Student: The target is a lipocalin-like domain-containing protein from Tenacibaculum.

Target sequence: MKKKAIVIILLWLGCGSAFSQEISTQIIGKWKLKEVGMMGQKGSPLEVFGVAEAYQEYTKPNKFTGFLGEKVTGKFKIDKAANKIEIDVNNESTIFKIKTFTTKNMVLNLKTEEGVITLYYEKVTK

Starting antibody Fv: VH: QVQLVQSGAEVKKPGASVKVSCKASGYTSSFLLINWMRQAPGQGLEWMGWILVGNGRTTYADKFQGRVTFTLDTSISTAYMELSRLRSDDTAVYYCARNPYHLVIVIAYWGQGTLVTVSS VL: DVVMTQSPLSLPVTLGQPASISCRSSQSLLKYILRNFFHWYLQKPGQSPQLLIYLATKRASGVPDRFSGSGSGTDFTLKISRVEAEDVGVYYCMQFSLSQNTFGQGTKLEIK

Structure prediction before any mutation:
Amino acid sequence: MKKKAIVIILLWLGCGSAFSQEISTQIIGKWKLKEVGMMGQKGSPLEVFGVAEAYQEYTKPNKFTGFLGEKVTGKFKIDKAANKIEIDVNNESTIFKIKTFTTKNMVLNLKTEEGVITLYYEKVTK
Amino acid sequence: QVQLVQSGAEVKKPGASVKVSCKASGYTSSFLLINWMRQAPGQGLEWMGWILVGNGRTTYADKFQGRVTFTLDTSISTAYMELSRLRSDDTAVYYCARNPYHLVIVIAYWGQGTLVTVSS
Amino acid sequence: DVVMTQSPLSLPVTLGQPASISCRSSQSLLKYILRNFFHWYLQKPGQSPQLLIYLATKRASGVPDRFSGSGSGTDFTLKISRVEAEDVGVYYCMQFSLSQNTFGQGTKLEIK
């Protein structure tokens, strides 16, 4: 029983560690904007912003790069307890709420006075 | 070329309402904003708000909240702006304008303007 | 509210000479995700406004390449490399957002 209990505990700990992967690790990389939800409608970045490509890129330890026809750089912080990403560019803070996060897909909400803009990202695999 | 055609000039007394029409071709896009602006004589441009053609959602500038209403009649491709409780300082040229098909964040095509004169 | 402040408000220019108009926003218009956008408009005498430059730097269809826009964040500039008679009118900067659009006061360009 004691030897089998140790083996069972070790197997359980292995499974438990898979459930605890942090967003701060999984967010690292480049995320291509696929769709934008705004004003109760969905559209491509081309339809909404007139750009063929838009992305966010996260680099350790805290570097943010954003592209929407023009590249900007700044810093990011993850607030896992509140499901928020804070982006600081030139001392201007933008807070995204994480609606959905997987290893391949990220959906962010940006609150505005008009309502919520929803941004649908897909991770670039290269 | 997209054309927006507005209704003719109007003369109103203080306390009345005015309803300006704006007819445009091609009311089939789900991302079509009809914006409304005004320009008092000798003054600059002032944004009043927008209506989304696809679902009728509206946004009004704070200054006009409670006095302005935007509506649509999609069967005749026409947007309307109604401004109530008119004052003499509402005398202005009123413009409708819209985005190009693939760029909702840009106001590109403007109507010819409608002069509304408010005087006693 | 975002306030757009233009300078100068009156711009007399000799034909063929360059002109420059500045616009400053009270808040940053960083566009990496989608809060506020910056545009320039020209209103020629007796006409409706027309789009001149969109997204701070992009010329609208039919706008001559003597017009250029630059700037980011809070400070934006419109330049005309060589003023022509048809360039007379009032130039407006504008910020676009879903909740509020704000025009500058206008810059009246005249031939002196």
């Amino acid at each position: 029983m004691k030897k089998k209990a140790i083996v069972i505990i070790l197997l359980w700990l292995g499974c438990g560690s898979a459930f605890s992967q942090e967003i701060s690790t999984q967010i690292i990389g480049k995320w291509k904007l696929k769709e934008v939800g705004m004003m109760g409608q969905k559209g491509s970045p081309l339809e909404v912003f007139g750009v063929a490509e838009a992305y966010q890129e996260y680099t350790k330890p805290n570097k943010f790069t954003g592209f929407l026809g023009e590249k900007v750089t700044g810093k990011f912080k993850i607030d896992k307890a509140a499901n928020k990403i804070e982006i600081d560019v030139n001392n201007e803070s933008t807070i995204f709420k994480i609606k959905t996060f997987t290893t391949k897909n990220m959906v962010l909400n940006l609150k505005t006075e008009e309502g919520v803009i929803t941004l649908y990202y897909e991770k670039v695999t290269k | 070329q997209v054309q927006l055609v507005q209704s003719g000039a109007e003369v109103k007394k203080p306390g009345a309402s005015v309803k300006v029409s704006c007819k445009a071709s091609g009311y089939t896009s789900s991302f079509l904003l009809i914006n409304w602006m005004r320009q008092a004589p000798g003054q600059g441009l002032e944004w009043m708000g927008w209506i989304l053609v696809g679902n009728g959602r509206t946004t009004y500038a704070d200054k006009f909240q409670g006095r302005v209403t935007f509506t649509l009649d999609t069967s005749i491709s026409t947007a309307y702006m109604e401004l109530s409780r008119l004052r003499s300082d509402d005398t202005a040229v009123y413009y409708c304008a819209r985005n190009p098909y693939h760029l909702v964040i840009v106001i590109a095509y403007w109507g010819q303007g409608t002069l509304v004169t408010v005087s006693s | 509210d975002v306030v757009m402040t233009q300078s100068p408000l009156s711009l007399p220019v000799t034909l063929g000479q360059p002109a420059s108009i500045s616009c400053r926003s009270s808040q940053s218009l960083l566009k990496y995700i989608l809060r506020n956008f910056f545009h320039w408009y020209l209103q020629k005498p007796g006409q409706s406004p027309q789009l001149l430059i969109y997204l701070a730097t992009k010329r609208a269809s039919g706008v001559p390449d003597r017009f250029s826009g630059s700037g980011s964040g809070t400070d934006f500039t419109l330049k005309i490399s060589r003023v022509e008679a048809e360039d007379v009118g009032v130039y407006y900067c504008m910020q676009f957002s879903l909740s509020q659009n704000t025009f500058g006061q206008g810059t009246k360009l005249e031939i002196k």

Tutor: The structures and outcomes discussed here are computed predictions, with no binding measurements behind them.

Student: Numbering sequentially along each chain, what does heavy-chain L103G do?

Tutor: It is predicted to bind far better and becomes the running best. The leucine, in CDR-H3, rests against target F49. Glycine gives up that contact but makes backbone hydrogen bonds with target L46 and E47, and neighbouring heavy-chain V104 gains one with target E47. With no side chain and more conformational freedom, glycine probably lets the loop settle against this target helix.

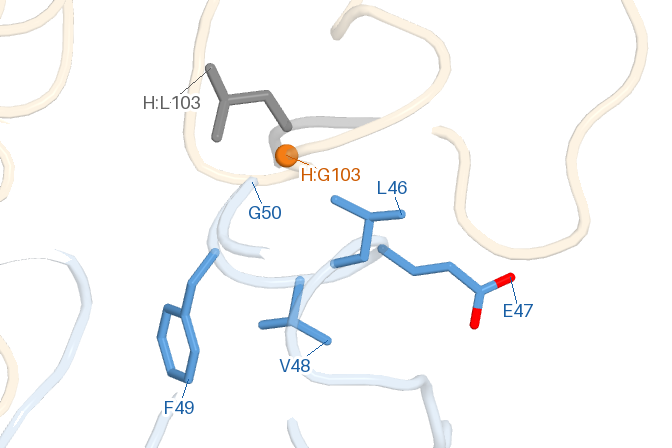
Heavy-chain L103G, with the old residue in gray, the new one in orange and target residues L46 to G50 in blue. Throughout, dashed lines are the polar contacts of just the one model drawn; only those that persist from model to model count as bonds in the text.

Student: What about adding heavy-chain Y101R and light-chain L98F?

Tutor: The modelled interface improves, and both replacements are carried forward. In CDR-L3, leucine contacts target M38, E114 and I117, whereas phenylalanine lies against target M38 and M39, whose flexible, sulfur-containing side chains suit an aromatic ring. The arginine only grazes target E47, where tyrosine has no stable contact. Either replacement could account for the gain.

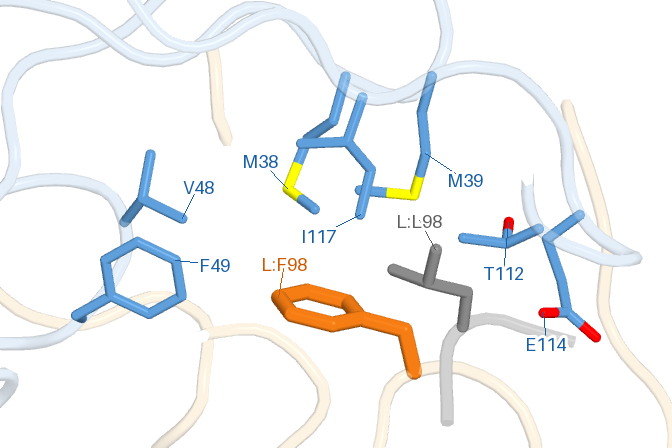
Light-chain L98F with target residues including M38, M39, E114 and I117.

Student: How does heavy-chain I105F with light-chain K31H fare?

Tutor: This variant is predicted to bind worse, so the running best stands. The isoleucine touches target F49 and makes a backbone hydrogen bond with target V48. Phenylalanine keeps F49 and reaches target M38 but loses the bond, perhaps because its bulk shifts the loop. Histidine also drops the lysine's faint contact with target E92, so the blame cannot be assigned.

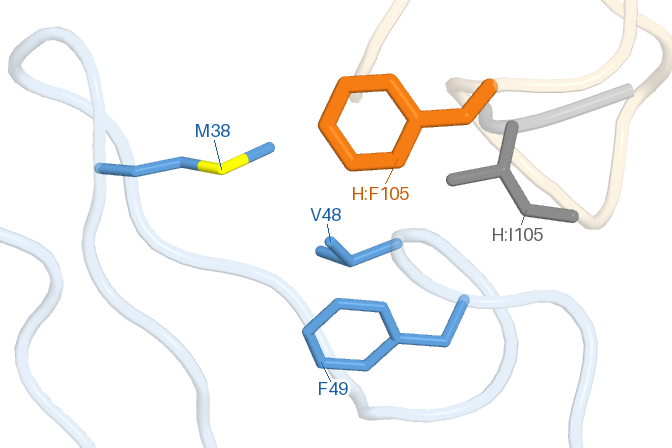
Heavy-chain I105F beside target M38, V48 and F49.

Student: And heavy-chain H102S together with G103K?

Tutor: Predicted binding is greatly reduced, and neither is kept. Serine contacts target L46 as histidine does. Lysine retains the backbone bonds with target L46 and E47 and adds a contact with target G50. The contacts do not explain this loss.

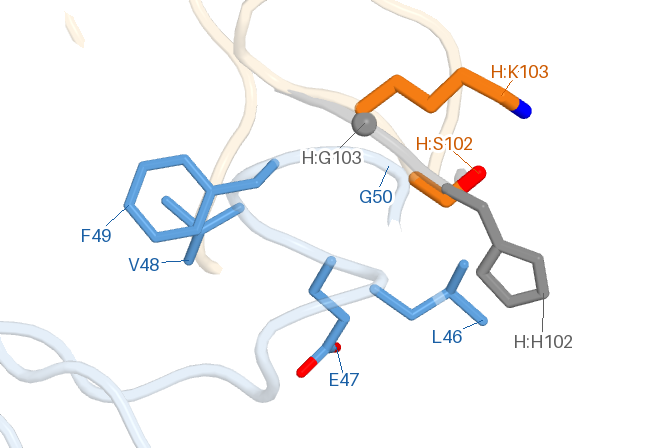
Heavy-chain H102S and G103K with target residues L46 to G50.

Student: What happens with heavy-chain L52A and light-chain S99R?

Tutor: The pair is expected to reduce affinity and is set aside. The CDR-H2 leucine sits against target M39 and Q41, and alanine seems too short to reach them. Arginine touches target E114 just as serine does, with no salt bridge appearing despite the opposite charges. The lost packing is a plausible cause, though it is not isolated.

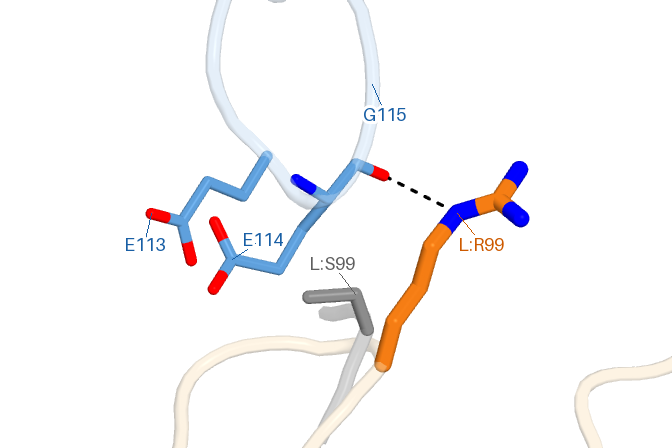
Light-chain S99R near target E113, E114 and G115, with the old binder overlaid on the new pose.

Student: What does heavy-chain G103K do alone?

Tutor: It is predicted to weaken binding sharply, so glycine stays. Lysine again reaches target G50, but here the backbone bonds with target L46 and E47 disappear, as does the one between heavy-chain V104 and target V48. This replacement is therefore enough for a large loss without heavy-chain H102S, probably because the loop cannot comfortably fit a side chain here.

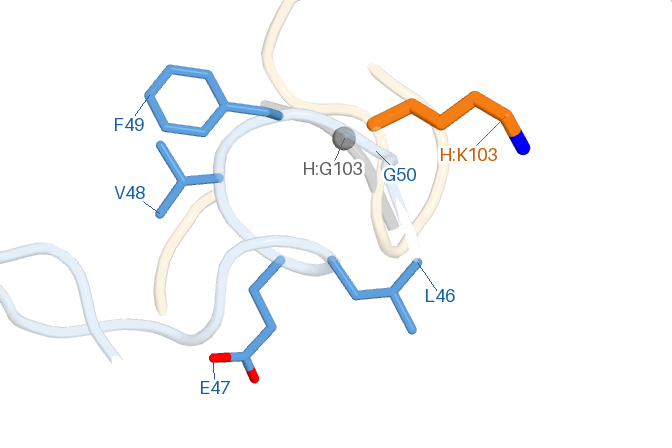
Heavy-chain G103K alongside target residues L46 to G50.

Student: How about heavy-chain N55Y with light-chain F37L?

Tutor: The modelled interface deteriorates, leaving the running best as it is. The asparagine hydrogen-bonds to the backbone of target M39. Tyrosine leans on target Q41 instead, and heavy-chain L52 and R57 also lose their contacts with that methionine. In CDR-L1, leucine fails to keep the phenylalanine's contacts with target F49 and L68. Both sites give something up, and either could matter.

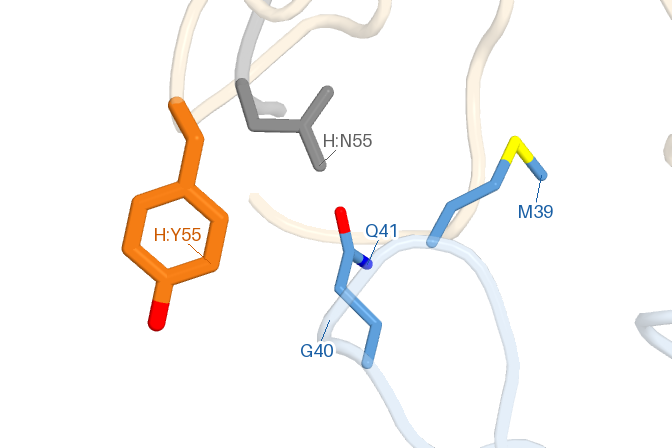
Heavy-chain N55Y near target M39, G40 and Q41.

Student: What comes of light-chain Y32F and L34P?

Tutor: Together they are expected to enhance affinity, and this variant becomes the running best. In CDR-L1, tyrosine contacts target F64, while phenylalanine nestles among target Q56, F64, G66, F67, L68, V72 and F96. Removing the hydroxyl may let the ring sit deeper in this largely hydrophobic pocket.

Proline trades the leucine's marginal contacts with target L110 and I117 for packing against target T112, and light-chain I33 gains target L68. Proline may also help shape the loop, so the credit belongs to the pair.

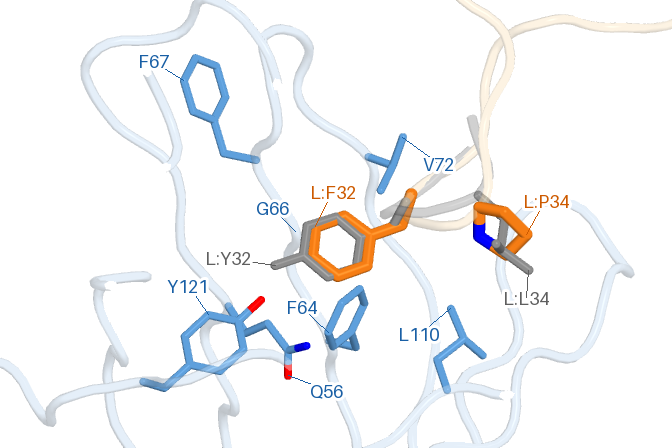
Light-chain Y32F and L34P with target residues including Q56, F64, F67, V72 and L110.

Student: From there, what about heavy-chain G103S and light-chain F37W?

Tutor: This variant is predicted to bind far worse and is dropped. Serine only brushes target L46, E47 and G50, without glycine's backbone bonds, and heavy-chain V104 and I105 both lose their bonds to target V48. Tryptophan keeps the phenylalanine's contact with target F49. That suggests even a small side chain at heavy-chain 103 disturbs the loop, though the tryptophan may contribute.

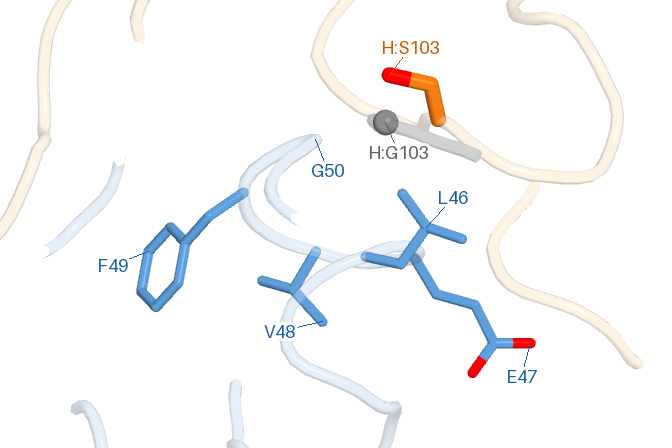
Heavy-chain G103S with target residues L46 to G50.

Student: And heavy-chain I105V?

Tutor: Predicted binding is essentially unchanged, and the running best keeps isoleucine. Valine preserves both the backbone bond with target V48 and the contact with target F49, while light-chain L55 picks up target G50. Valine and isoleucine are both hydrophobic and beta-branched, which may be why either fits.

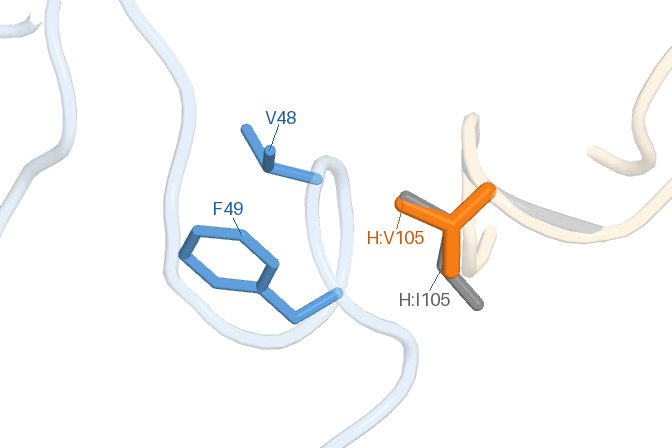
Heavy-chain I105V beside target V48 and F49.

Student: What is the effect of light-chain K31N?

Tutor: It is predicted to weaken binding, so lysine remains. Lysine lies against target E92, whereas asparagine only skims target L68. The loop's contacts rearrange: light-chain L30 loses target E70 and V72, and light-chain F32 loses target Q56. New contacts, including a hydrogen bond from light-chain S28 to target E92, apparently do not compensate. A long, positive side chain may suit this acidic neighbourhood better.

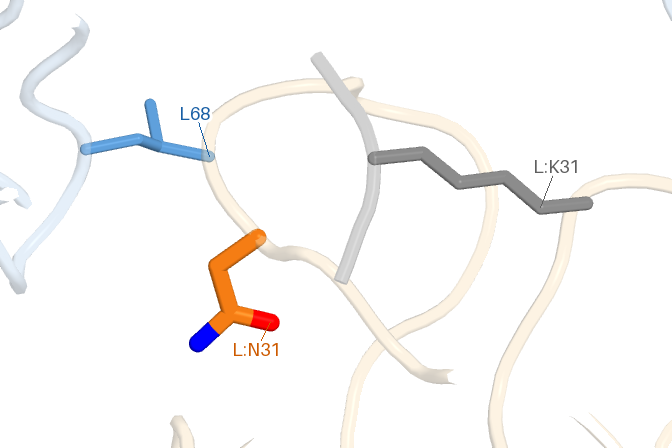
Light-chain K31N near target L68, with the old binder overlaid on the new pose.

Student: How do heavy-chain I105L and light-chain F37H compare?

Tutor: Predicted binding is reduced, and neither is adopted. Leucine loses the isoleucine's contact with target F49 and its backbone bond with target V48, which it now merely grazes. Heavy-chain V104 also loses its bond with target E47. Histidine, more polar than phenylalanine, makes only slight contact with target F49. Both replacements thus loosen the packing around the same target ring, which may explain the result.

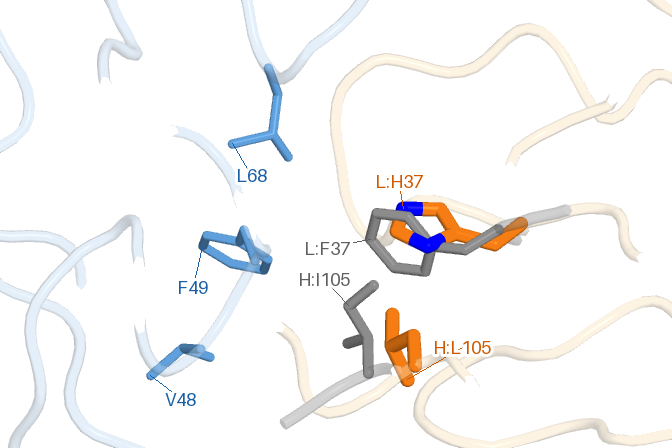
Heavy-chain I105L and light-chain F37H with target V48, F49 and L68.

Student: What about heavy-chain W50V with light-chain F98L?

Tutor: The modelled interface deteriorates markedly, so both aromatic residues stay. The tryptophan and phenylalanine each touch target M39. Valine makes no lasting target contact, leucine keeps only target M38, and heavy-chain F31 loses target M39 too. The pair appears to dismantle an aromatic enclosure around that methionine, although the share of each replacement is unknown.

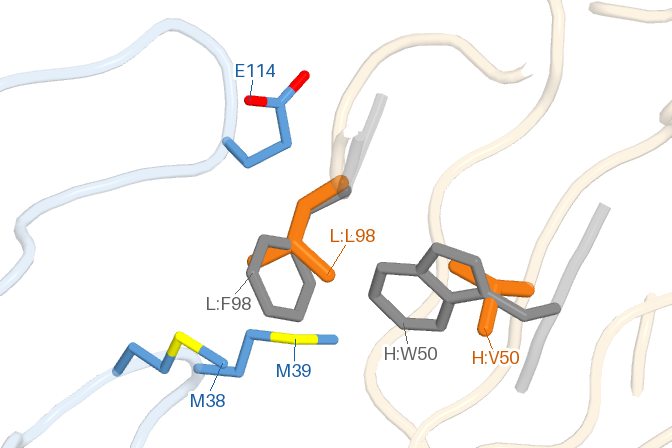
Heavy-chain W50V and light-chain F98L with target M38, M39 and E114.

Student: And light-chain R35N with F37A?

Tutor: They are expected to reduce affinity greatly, and the running best holds. Arginine forms a salt bridge with target E70 and both touches target L68 and hydrogen-bonds to its backbone. The shorter, neutral asparagine makes only glancing contacts there. Alanine loses target F49, and light-chain F32 loses target F67 and V72. Light-chain I33 and N36 pick up target F49 and E70 respectively, but these seem poor substitutes for the ring and the charge.

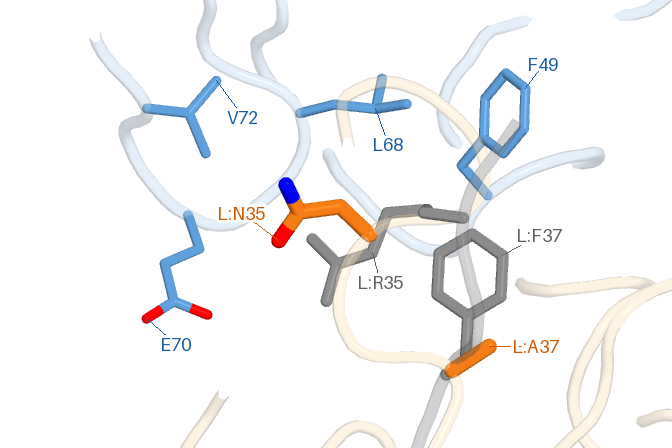
Light-chain R35N and F37A with target F49, L68, E70 and V72.

Student: What do light-chain F32N and P34S do?

Tutor: The variant is predicted to bind far worse and is not kept. Asparagine loses all the phenylalanine's pocket contacts and touches only target L110, while serine loses the proline's contact with target T112. Light-chain L30 and S72 also let go of target E70. Small polar residues probably cannot fill the hydrophobic pocket or hold the loop in place, but their effects are not separated.

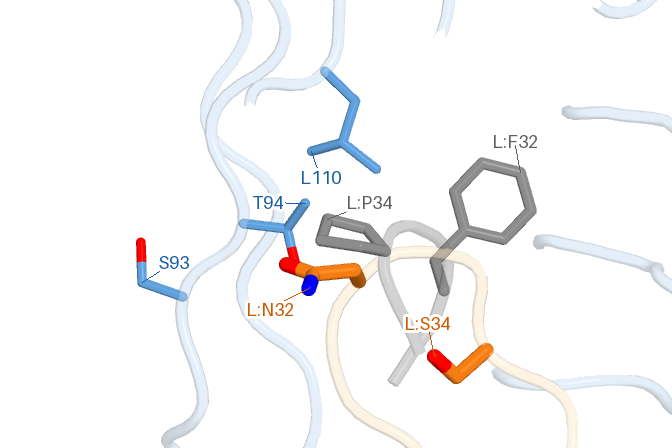
Light-chain F32N and P34S near target S93, T94 and L110, with the old binder overlaid on the new pose.

Student: Which design is best overall?

Tutor: The one carrying heavy-chain Y101R and L103G with light-chain Y32F, L34P and L98F. It is predicted to bind far better than the start, and its interface is modelled with confidence.

Its sequence: VH: QVQLVQSGAEVKKPGASVKVSCKASGYTSSFLLINWMRQAPGQGLEWMGWILVGNGRTTYADKFQGRVTFTLDTSISTAYMELSRLRSDDTAVYYCARNPRHGVIVIAYWGQGTLVTVSS VL: DVVMTQSPLSLPVTLGQPASISCRSSQSLLKFIPRNFFHWYLQKPGQSPQLLIYLATKRASGVPDRFSGSGSGTDFTLKISRVEAEDVGVYYCMQFSFSQNTFGQGTKLEIK

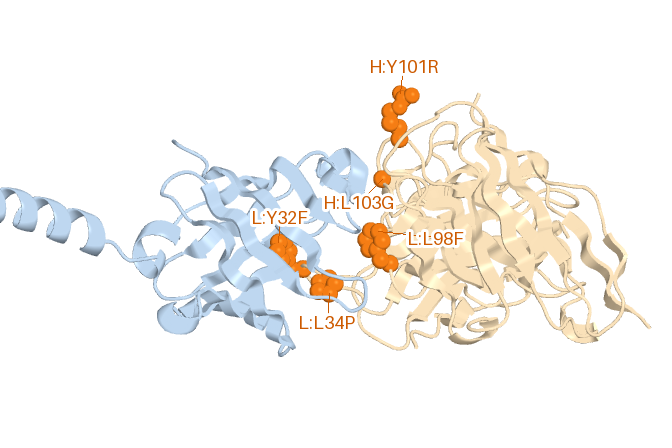
The whole final complex, with the target pale blue, the binder pale orange and side chains that differ from the start as orange spheres.

Student: So what does this target want from a binder?

Tutor: Along the target helix from L46 to F49, the predictions favor backbone hydrogen bonds from CDR-H3, with glycine at heavy-chain 103 and isoleucine or valine at heavy-chain 105. They also favor lysine over asparagine at light-chain 31, near target E92.

The remaining preferences rest on contacts and paired replacements, so they are less certain. Around target M38 and M39, the predictions favor aromatic rings at heavy-chain 31 and 50 and light-chain 98, supported by heavy-chain L52 and N55. In CDR-L1, they favor light-chain F32 in the hydrophobic pocket together with P34, light-chain R35 against target E70, and light-chain F37 against target F49.

They argue against adding a side chain at heavy-chain 103, giving up beta-branching at heavy-chain 105, shrinking the residues around target M39 and F49, or putting a small polar residue at light-chain 32.